Designing a minibinder against Gypsy retrotransposon integrase-like protein 1

Our target is Gypsy retrotransposon integrase-like protein 1 from Plakobranchidae, or possibly one domain of it.

Target sequence: MVPRVPLEKVPLVDFPFKRVALDIVGPINPPSEAGHRFILTLIDYATRYAEAVPLRKIDTETVAEALVDIYSRLGVPEEVLSDQGTQFMSDCMKEVCRLLGIK

Starting binder: MPSEKEIRRMAKNNAPSVERNVLKMKRIDPDLPEDVMKILIDKRAQMLVDDHPELSEEEKKELKRRLIKFMRENVEKRLAAQ

Backbone model:
Amino acid sequence: MVPRVPLEKVPLVDFPFKRVALDIVGPINPPSEAGHRFILTLIDYATRYAEAVPLRKIDTETVAEALVDIYSRLGVPEEVLSDQGTQFMSDCMKEVCRLLGIK
Amino acid sequence: MPSEKEIRRMAKNNAPSVERNVLKMKRIDPDLPEDVMKILIDKRAQMLVDDHPELSEEEKKELKRRLIKFMRENVEKRLAAQ
């Protein structure tokens, strides 16, 4: 029987999509003709799977809708690491919960 | 500090993830500029550097620089093959 413990220097994260890193980058200059000027990136530590979503603006509704799209396909992570402000991320998470019907 | 061979392997192994997201982003918005690829490569390289907390800040900067260089080469080659 072969152990399932990684043999390389990989972050020791328990489960897929338990812990993700989120970042918003921009503005992209020039913006696209469709108005996209930011990129939301999300990386799962366990699997190294990454998502990237173009955004037109950085507000809680726009970011929350992008997160809902990602989470509906991958599951809601237990922990989100982000450089964004604590208040902004809290507001985004409230909106995500509202949109997904989570308490 | 990883050797150049190891750094090239890391960049090659991670280029498919960047390629996938570049292509997905372009499907959503075909007018997105080349800067999207640069941003995605930078984020991927930083993730890989974070796997090496034992390195000094100088070594982390050099590792990241080399990862970005080699990863861009691999991603561009893969995209050209599409």

Every structure and binding outcome here is a computational prediction, and none comes from an assay.

We begin with L40V/R44K/M47F/L48I, and predicted affinity falls sharply. In the binder's second helix, Phe47 spreads onto the target's Ala21, Ile43 and Tyr45. But the shorter Val40 almost loses hold of target Ala52, and Lys44 stops packing against target Arg48, though it still bonds to that backbone. Those losses may outweigh the gain. The starting design remains the baseline.

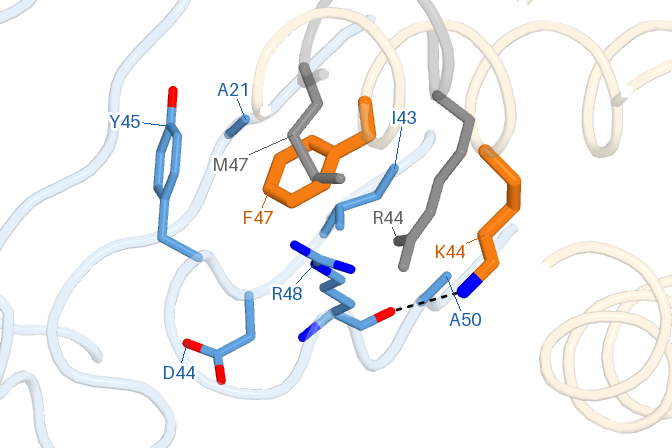
M47F and R44K near target Ile43, Tyr45 and Arg48, with old side chains gray, new ones orange and target residues blue. In every panel, a dashed line is a polar contact in that particular model; a bond that most other predictions lack is treated as absent in the text.

The next step, D31S, is computed to be favorable. In the loop between the binder's first two helices, Asp31 puts a negative charge close to the target's Glu33. Serine keeps the hydrogen bond to the Glu33 backbone and is neutral, so relief of repulsion is the likely explanation. This becomes the baseline.

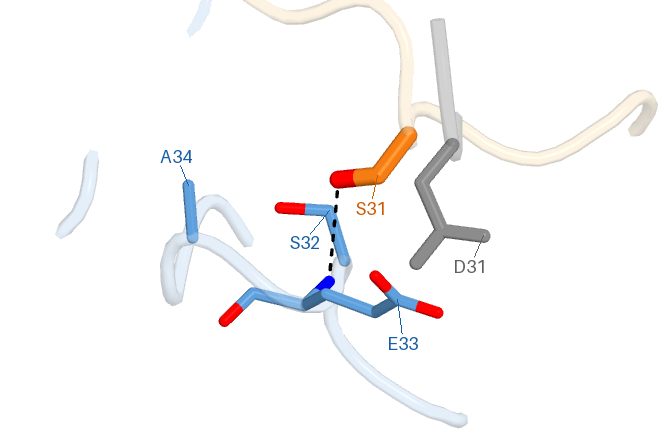
D31S beside target Ser32, Glu33 and Ala34.

With R20V/D29Q/S31E/L32Y, predicted affinity drops steeply. The model cannot place this binder reliably, so we have only the old contacts to go on. Binder Arg20 had hydrogen-bonded to target Tyr49 and Ala50, Asp29 to target Ser32 and His36, and Leu32 had rested on target Pro54. Glutamate at binder position 31 could also bring back the repulsion.

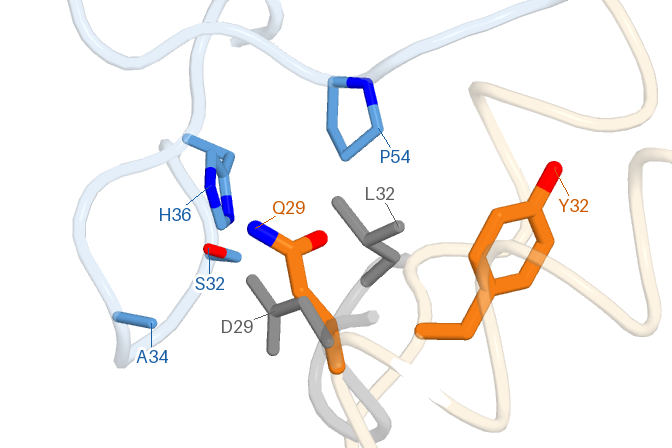
D29Q and L32Y laid onto the earlier pose, near target Ser32, His36 and Pro54.

Now take N21Q/R44Q/L48T/N74E, for which predicted affinity rises. Binder Gln21 preserves the hydrogen bonds to the backbone of target Ala50 and Ala52. Gln44 still bonds to the backbone of target Arg48, adds packing on target Ile43 and removes a positive charge from beside that arginine. Thr48 gains a hydrogen bond to the same arginine, while Glu74 makes no lasting contact. In the binder's first helix, Ser17 takes over from Arg20 against target Tyr49 and the Ala50 backbone. We cannot credit any one mutation, and all four enter the baseline.

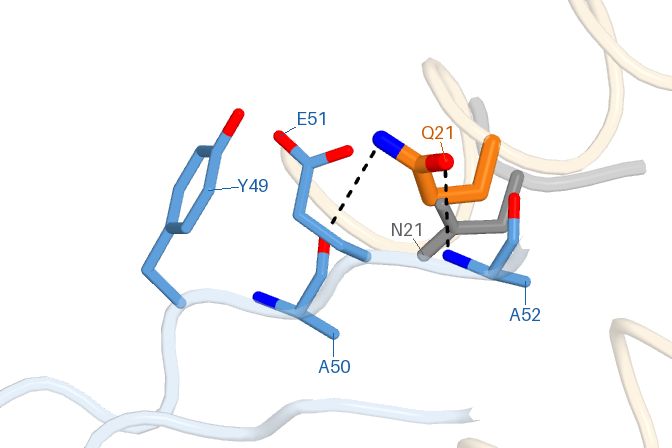
N21Q along the target strand from Tyr49 to Ala52.

R20N/L40A/M47I/T48H is computed to be strongly unfavorable. Binder Leu40 had covered target Thr41, Ala50 and Ala52, and alanine is too short to reach them. Ile47 and His48 both pack on target Arg48, but the hydrogen bonds from those positions are gone. Binder Arg20 had little contact left to lose, so the second helix looks the likelier source of trouble.

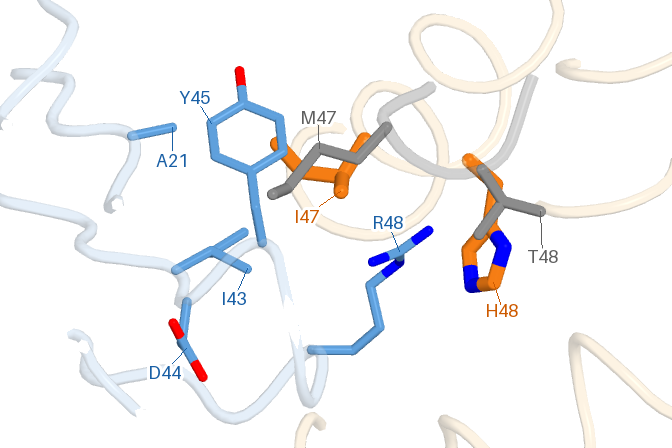
M47I and T48H around target Ile43, Tyr45 and Arg48.

For S17A/Q44A/T48L/E54G, predicted affinity falls a long way, and no trustworthy pose emerges. Binder Ser17 had bonded to the backbone of target Ala50, and Gln44 and Thr48 to target Arg48. None of their replacements has a polar side chain. Binder Glu54 had no steady contact.

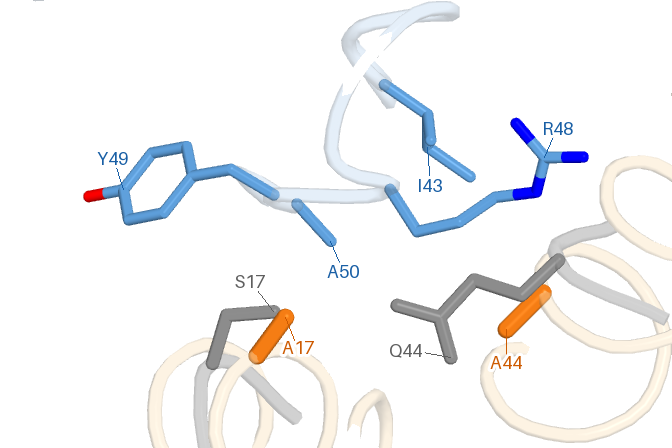
S17A and Q44A laid onto the earlier pose, near target Arg48, Tyr49 and Ala50.

T48Y alone leaves predicted affinity about the same. The tyrosine packs against target Arg48 where threonine had hydrogen-bonded, and binder Met47 loses its contacts with that arginine. Either the threonine's bond matters little or the ring makes up for it. The baseline keeps Thr48.

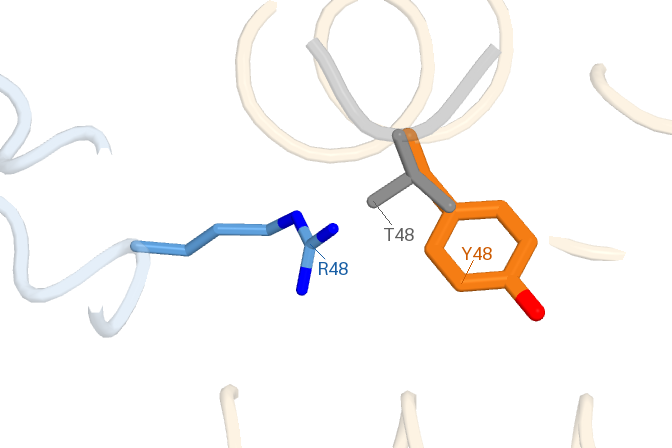
T48Y next to target Arg48.

Next comes S17W/M25R/D29W/S31T, with a large fall in predicted affinity. Binder Trp29 lies across a broad patch that includes target Ile28, His36 and Pro54, and Arg25 bonds to the backbone of target Ala52. Yet the hydrogen bonds from Asp29 to target Ser32 and His36 disappear, and Trp17 trades the target's Ala50 backbone for that of Thr47. Extra bulk apparently does not make up for well-placed polar groups.

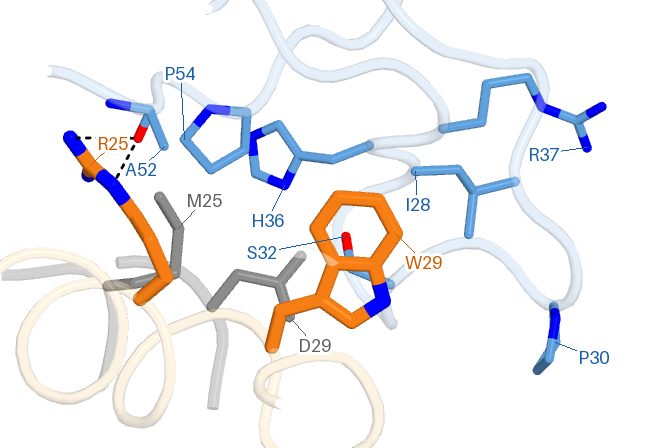
D29W and M25R among target Ile28, Ser32, His36, Ala52 and Pro54.

R20L/M25L/V36I/M47P is computed to be unfavorable. Binder Leu25 adds packing on target Ile39 and Ala52, but Ile36 leaves those same residues for target Ile28. Pro47 loses contact with target Arg48, and proline, having no backbone NH, may distort the second helix. Binder Ser17 also shifts its bond from the target's Ala50 backbone to that of Arg48.

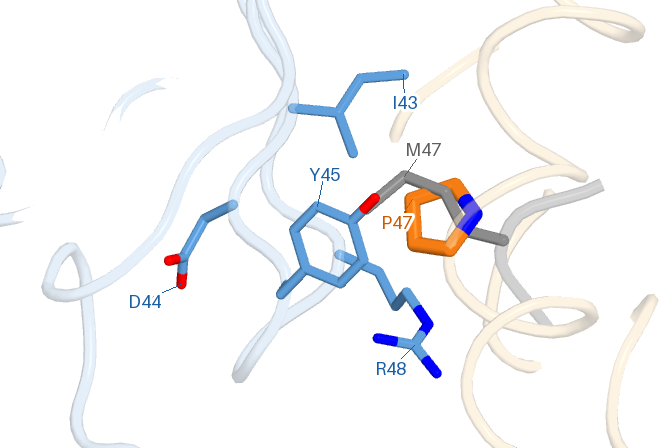
M47P near target Ile43, Tyr45 and Arg48.

With the single mutation S17V, predicted affinity falls sharply. Valine has no hydroxyl to offer the backbone of target Ala50, and it no longer packs on target Tyr49. The pose shifts, and binder Gln21 loses its own bond to Ala50. The missing hydroxyl or the branched shape could be responsible.

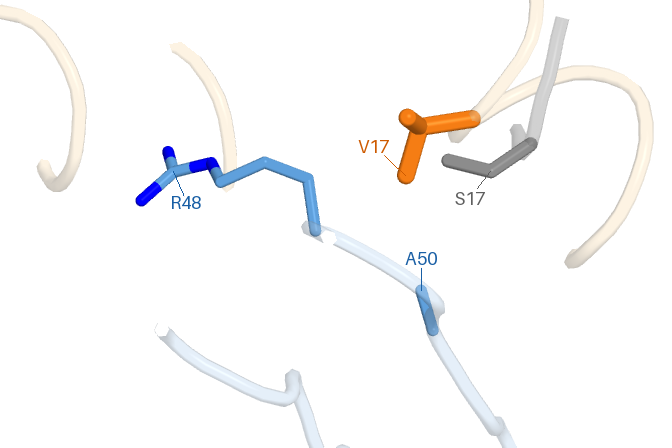
S17V near target Arg48 and Ala50, with the old binder laid onto the new pose.

The step D29L/L32T/K43Y/T48E comes out strongly unfavorable in the computation. Binder Glu48 gains a salt bridge with target Arg48, but Tyr43 reduces the salt bridge with target Asp23 to a hydrogen bond. Leu29 cannot hydrogen-bond to target Ser32 and His36 as aspartate did, and Thr32 moves off that pair toward target Ile28 and Ile39. One new charge pair seems too little compensation.

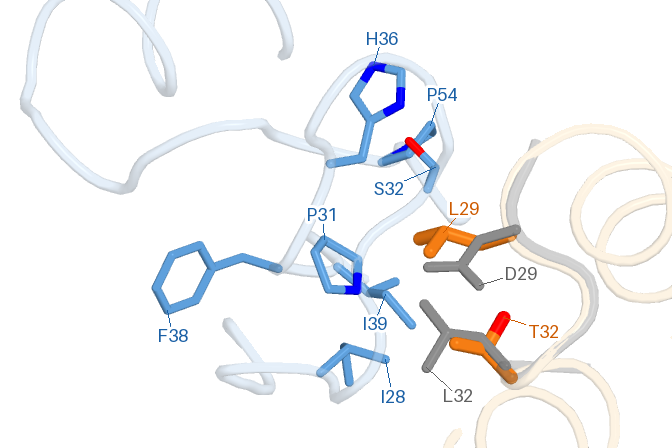
D29L and L32T near target Ile28, Ser32, His36 and Ile39, with the old binder laid onto the new pose.

K24E/M25Y/L40A/K43I brings a steep drop in predicted affinity. Two binder lysines lose their salt bridges, Lys24 with target Glu51 and Lys43 with target Asp23, and Glu24 now carries the same charge as its former partner. Ala40 again makes no steady contact. Although Tyr25 finds a hydrogen bond to target Thr41, the pose shifts, and binder Ser17 and Gln21 both let go of the target's Ala50 backbone.

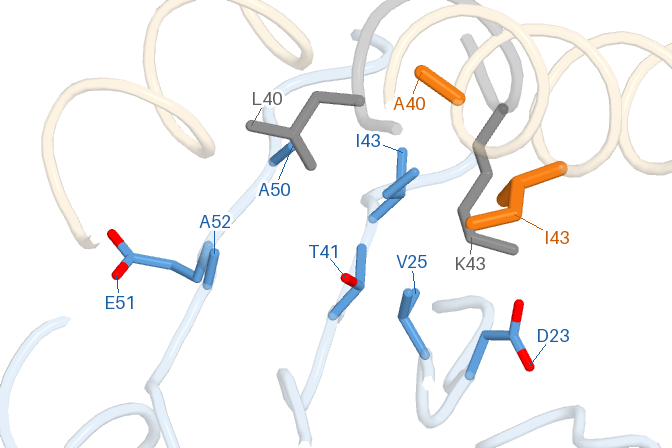
K43I and L40A facing target Asp23, Thr41, Ile43, Ala50 and Ala52.

Under S17F/D29H/L40W/M47W, predicted affinity falls heavily, and the binder's placement is uncertain. Four rings replace smaller side chains that had engaged the target. Crowding is plausible, especially where binder Leu40 lay against target Thr41, Ala50 and Ala52, but we have no dependable contacts to confirm it.

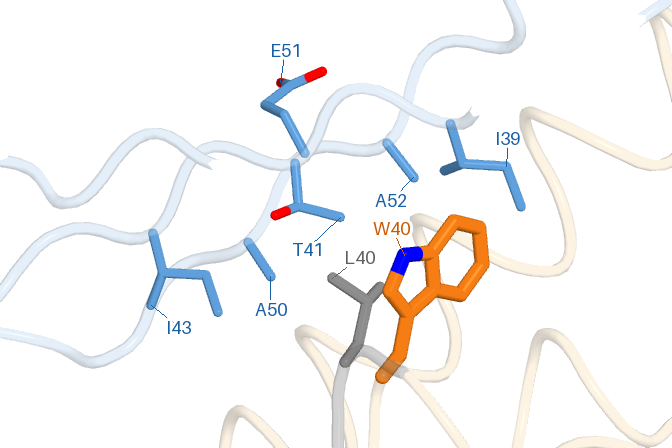
L40W laid onto the earlier pose, over target Thr41, Ala50 and Ala52.

On its own, S17A is computed to be strongly unfavorable. Alanine is simply serine without the hydroxyl, and it holds neither target Tyr49 nor the Ala50 backbone. Binder Lys24 also loses its bond to the backbone of target Ala52. Since alanine adds no bulk, this result and the valine result together point to the hydroxyl as the feature that matters.

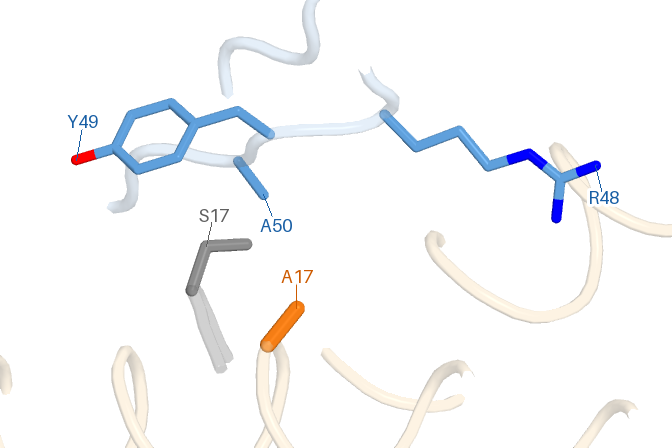
S17A beside target Arg48, Tyr49 and Ala50.

D51L leaves predicted affinity essentially unchanged. Binder Asp51, in the second helix, had a salt bridge with target Arg48, which leucine only brushes. Perhaps that bridge is exposed to water and worth little, or new packing elsewhere, such as binder Arg20 on target Tyr49, offsets it. Asp51 stays in the baseline.

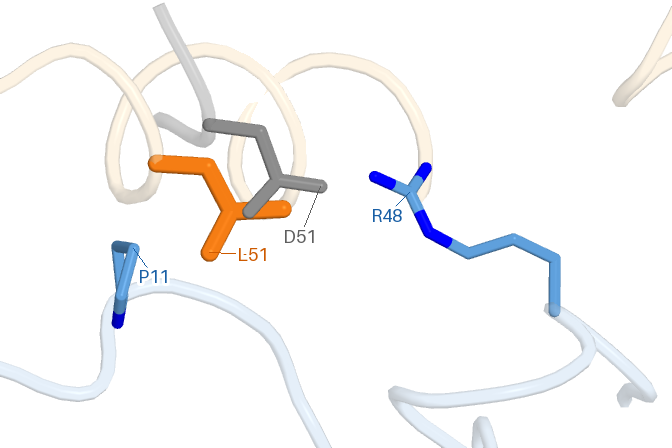
D51L near target Pro11 and Arg48.

Reverting with Q21N is computed to be roughly neutral. Either amide bonds to the backbone of target Ala50 and Ala52, and with asparagine the binder's Arg20 returns to target Tyr49 and Ala50 and forms a salt bridge with Glu51. This suggests that the earlier four-mutation gain did not depend on N21Q. The baseline keeps Gln21.

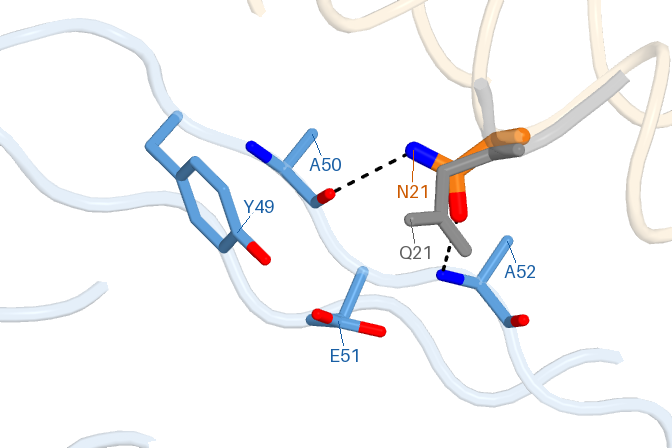
Q21N alongside target Ala50, Glu51 and Ala52.

With Q21M/K24Q/I28V/V36A, predicted affinity falls markedly. Binder Met21 packs along the same strand but cannot make the amide's hydrogen bonds, and Ser17 loses the target's Ala50 backbone too. Gln24 holds target Glu51 by a hydrogen bond in place of a salt bridge. Val28 settles on target Pro54, while Ala36 largely withdraws from target Ile39 and Ala52. The lost polar contacts are a likely cause, though the mutations cannot be separated.

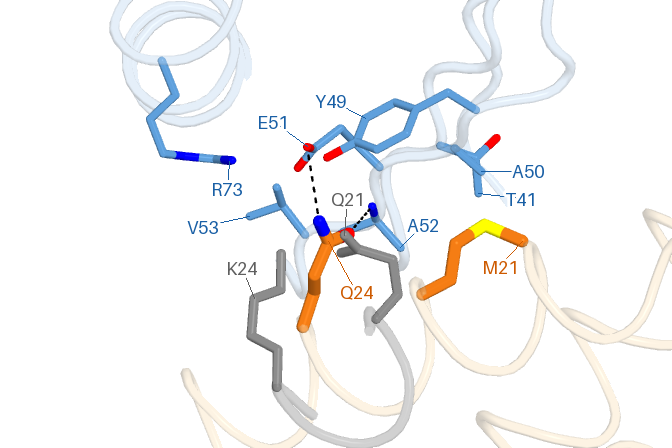
Q21M and K24Q near target Ala50, Glu51, Ala52 and Arg73.

The best design is therefore the baseline carrying N21Q/D31S/R44Q/L48T/N74E. Its predicted affinity is far above that of the start, and its interface is modelled with confidence.

Final binder: MPSEKEIRRMAKNNAPSVERQVLKMKRIDPSLPEDVMKILIDKQAQMTVDDHPELSEEEKKELKRRLIKFMREEVEKRLAAQ

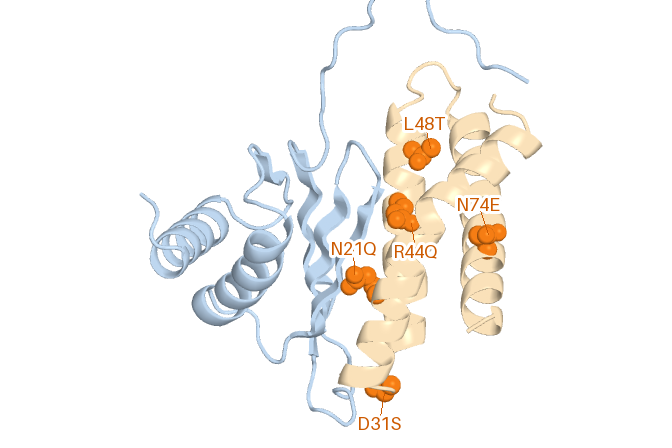
The whole final complex, with the target pale blue, the binder pale orange and the side chains that differ from the start as orange spheres.

So what does this target want? The predictions favor a first helix that hydrogen-bonds to the target's backbone at Ala50 and Ala52. The binder's Ser17 has the clearest support, with an amide of either length at position 21. In the binder's loop, they favor a small, neutral serine over aspartate at position 31, beside target Glu33.

They also favor keeping binder Lys24 against target Glu51, Lys43 against target Asp23, and Asp29 against target Ser32 and His36. Medium-sized hydrophobic side chains at binder positions 36, 40 and 47 cover the target's strands and Tyr45, and Gln44 suits the neighborhood of target Arg48. These preferences are less certain, because those positions changed only in groups. Binder positions 48 and 51 each tolerate a quite different side chain.

On these predictions, avoid removing the hydroxyl at binder position 17, placing like charges near the target's acidic residues, shrinking Leu40, putting proline in the second helix, or trading the polar contacts at positions 17 and 29 for bulky rings.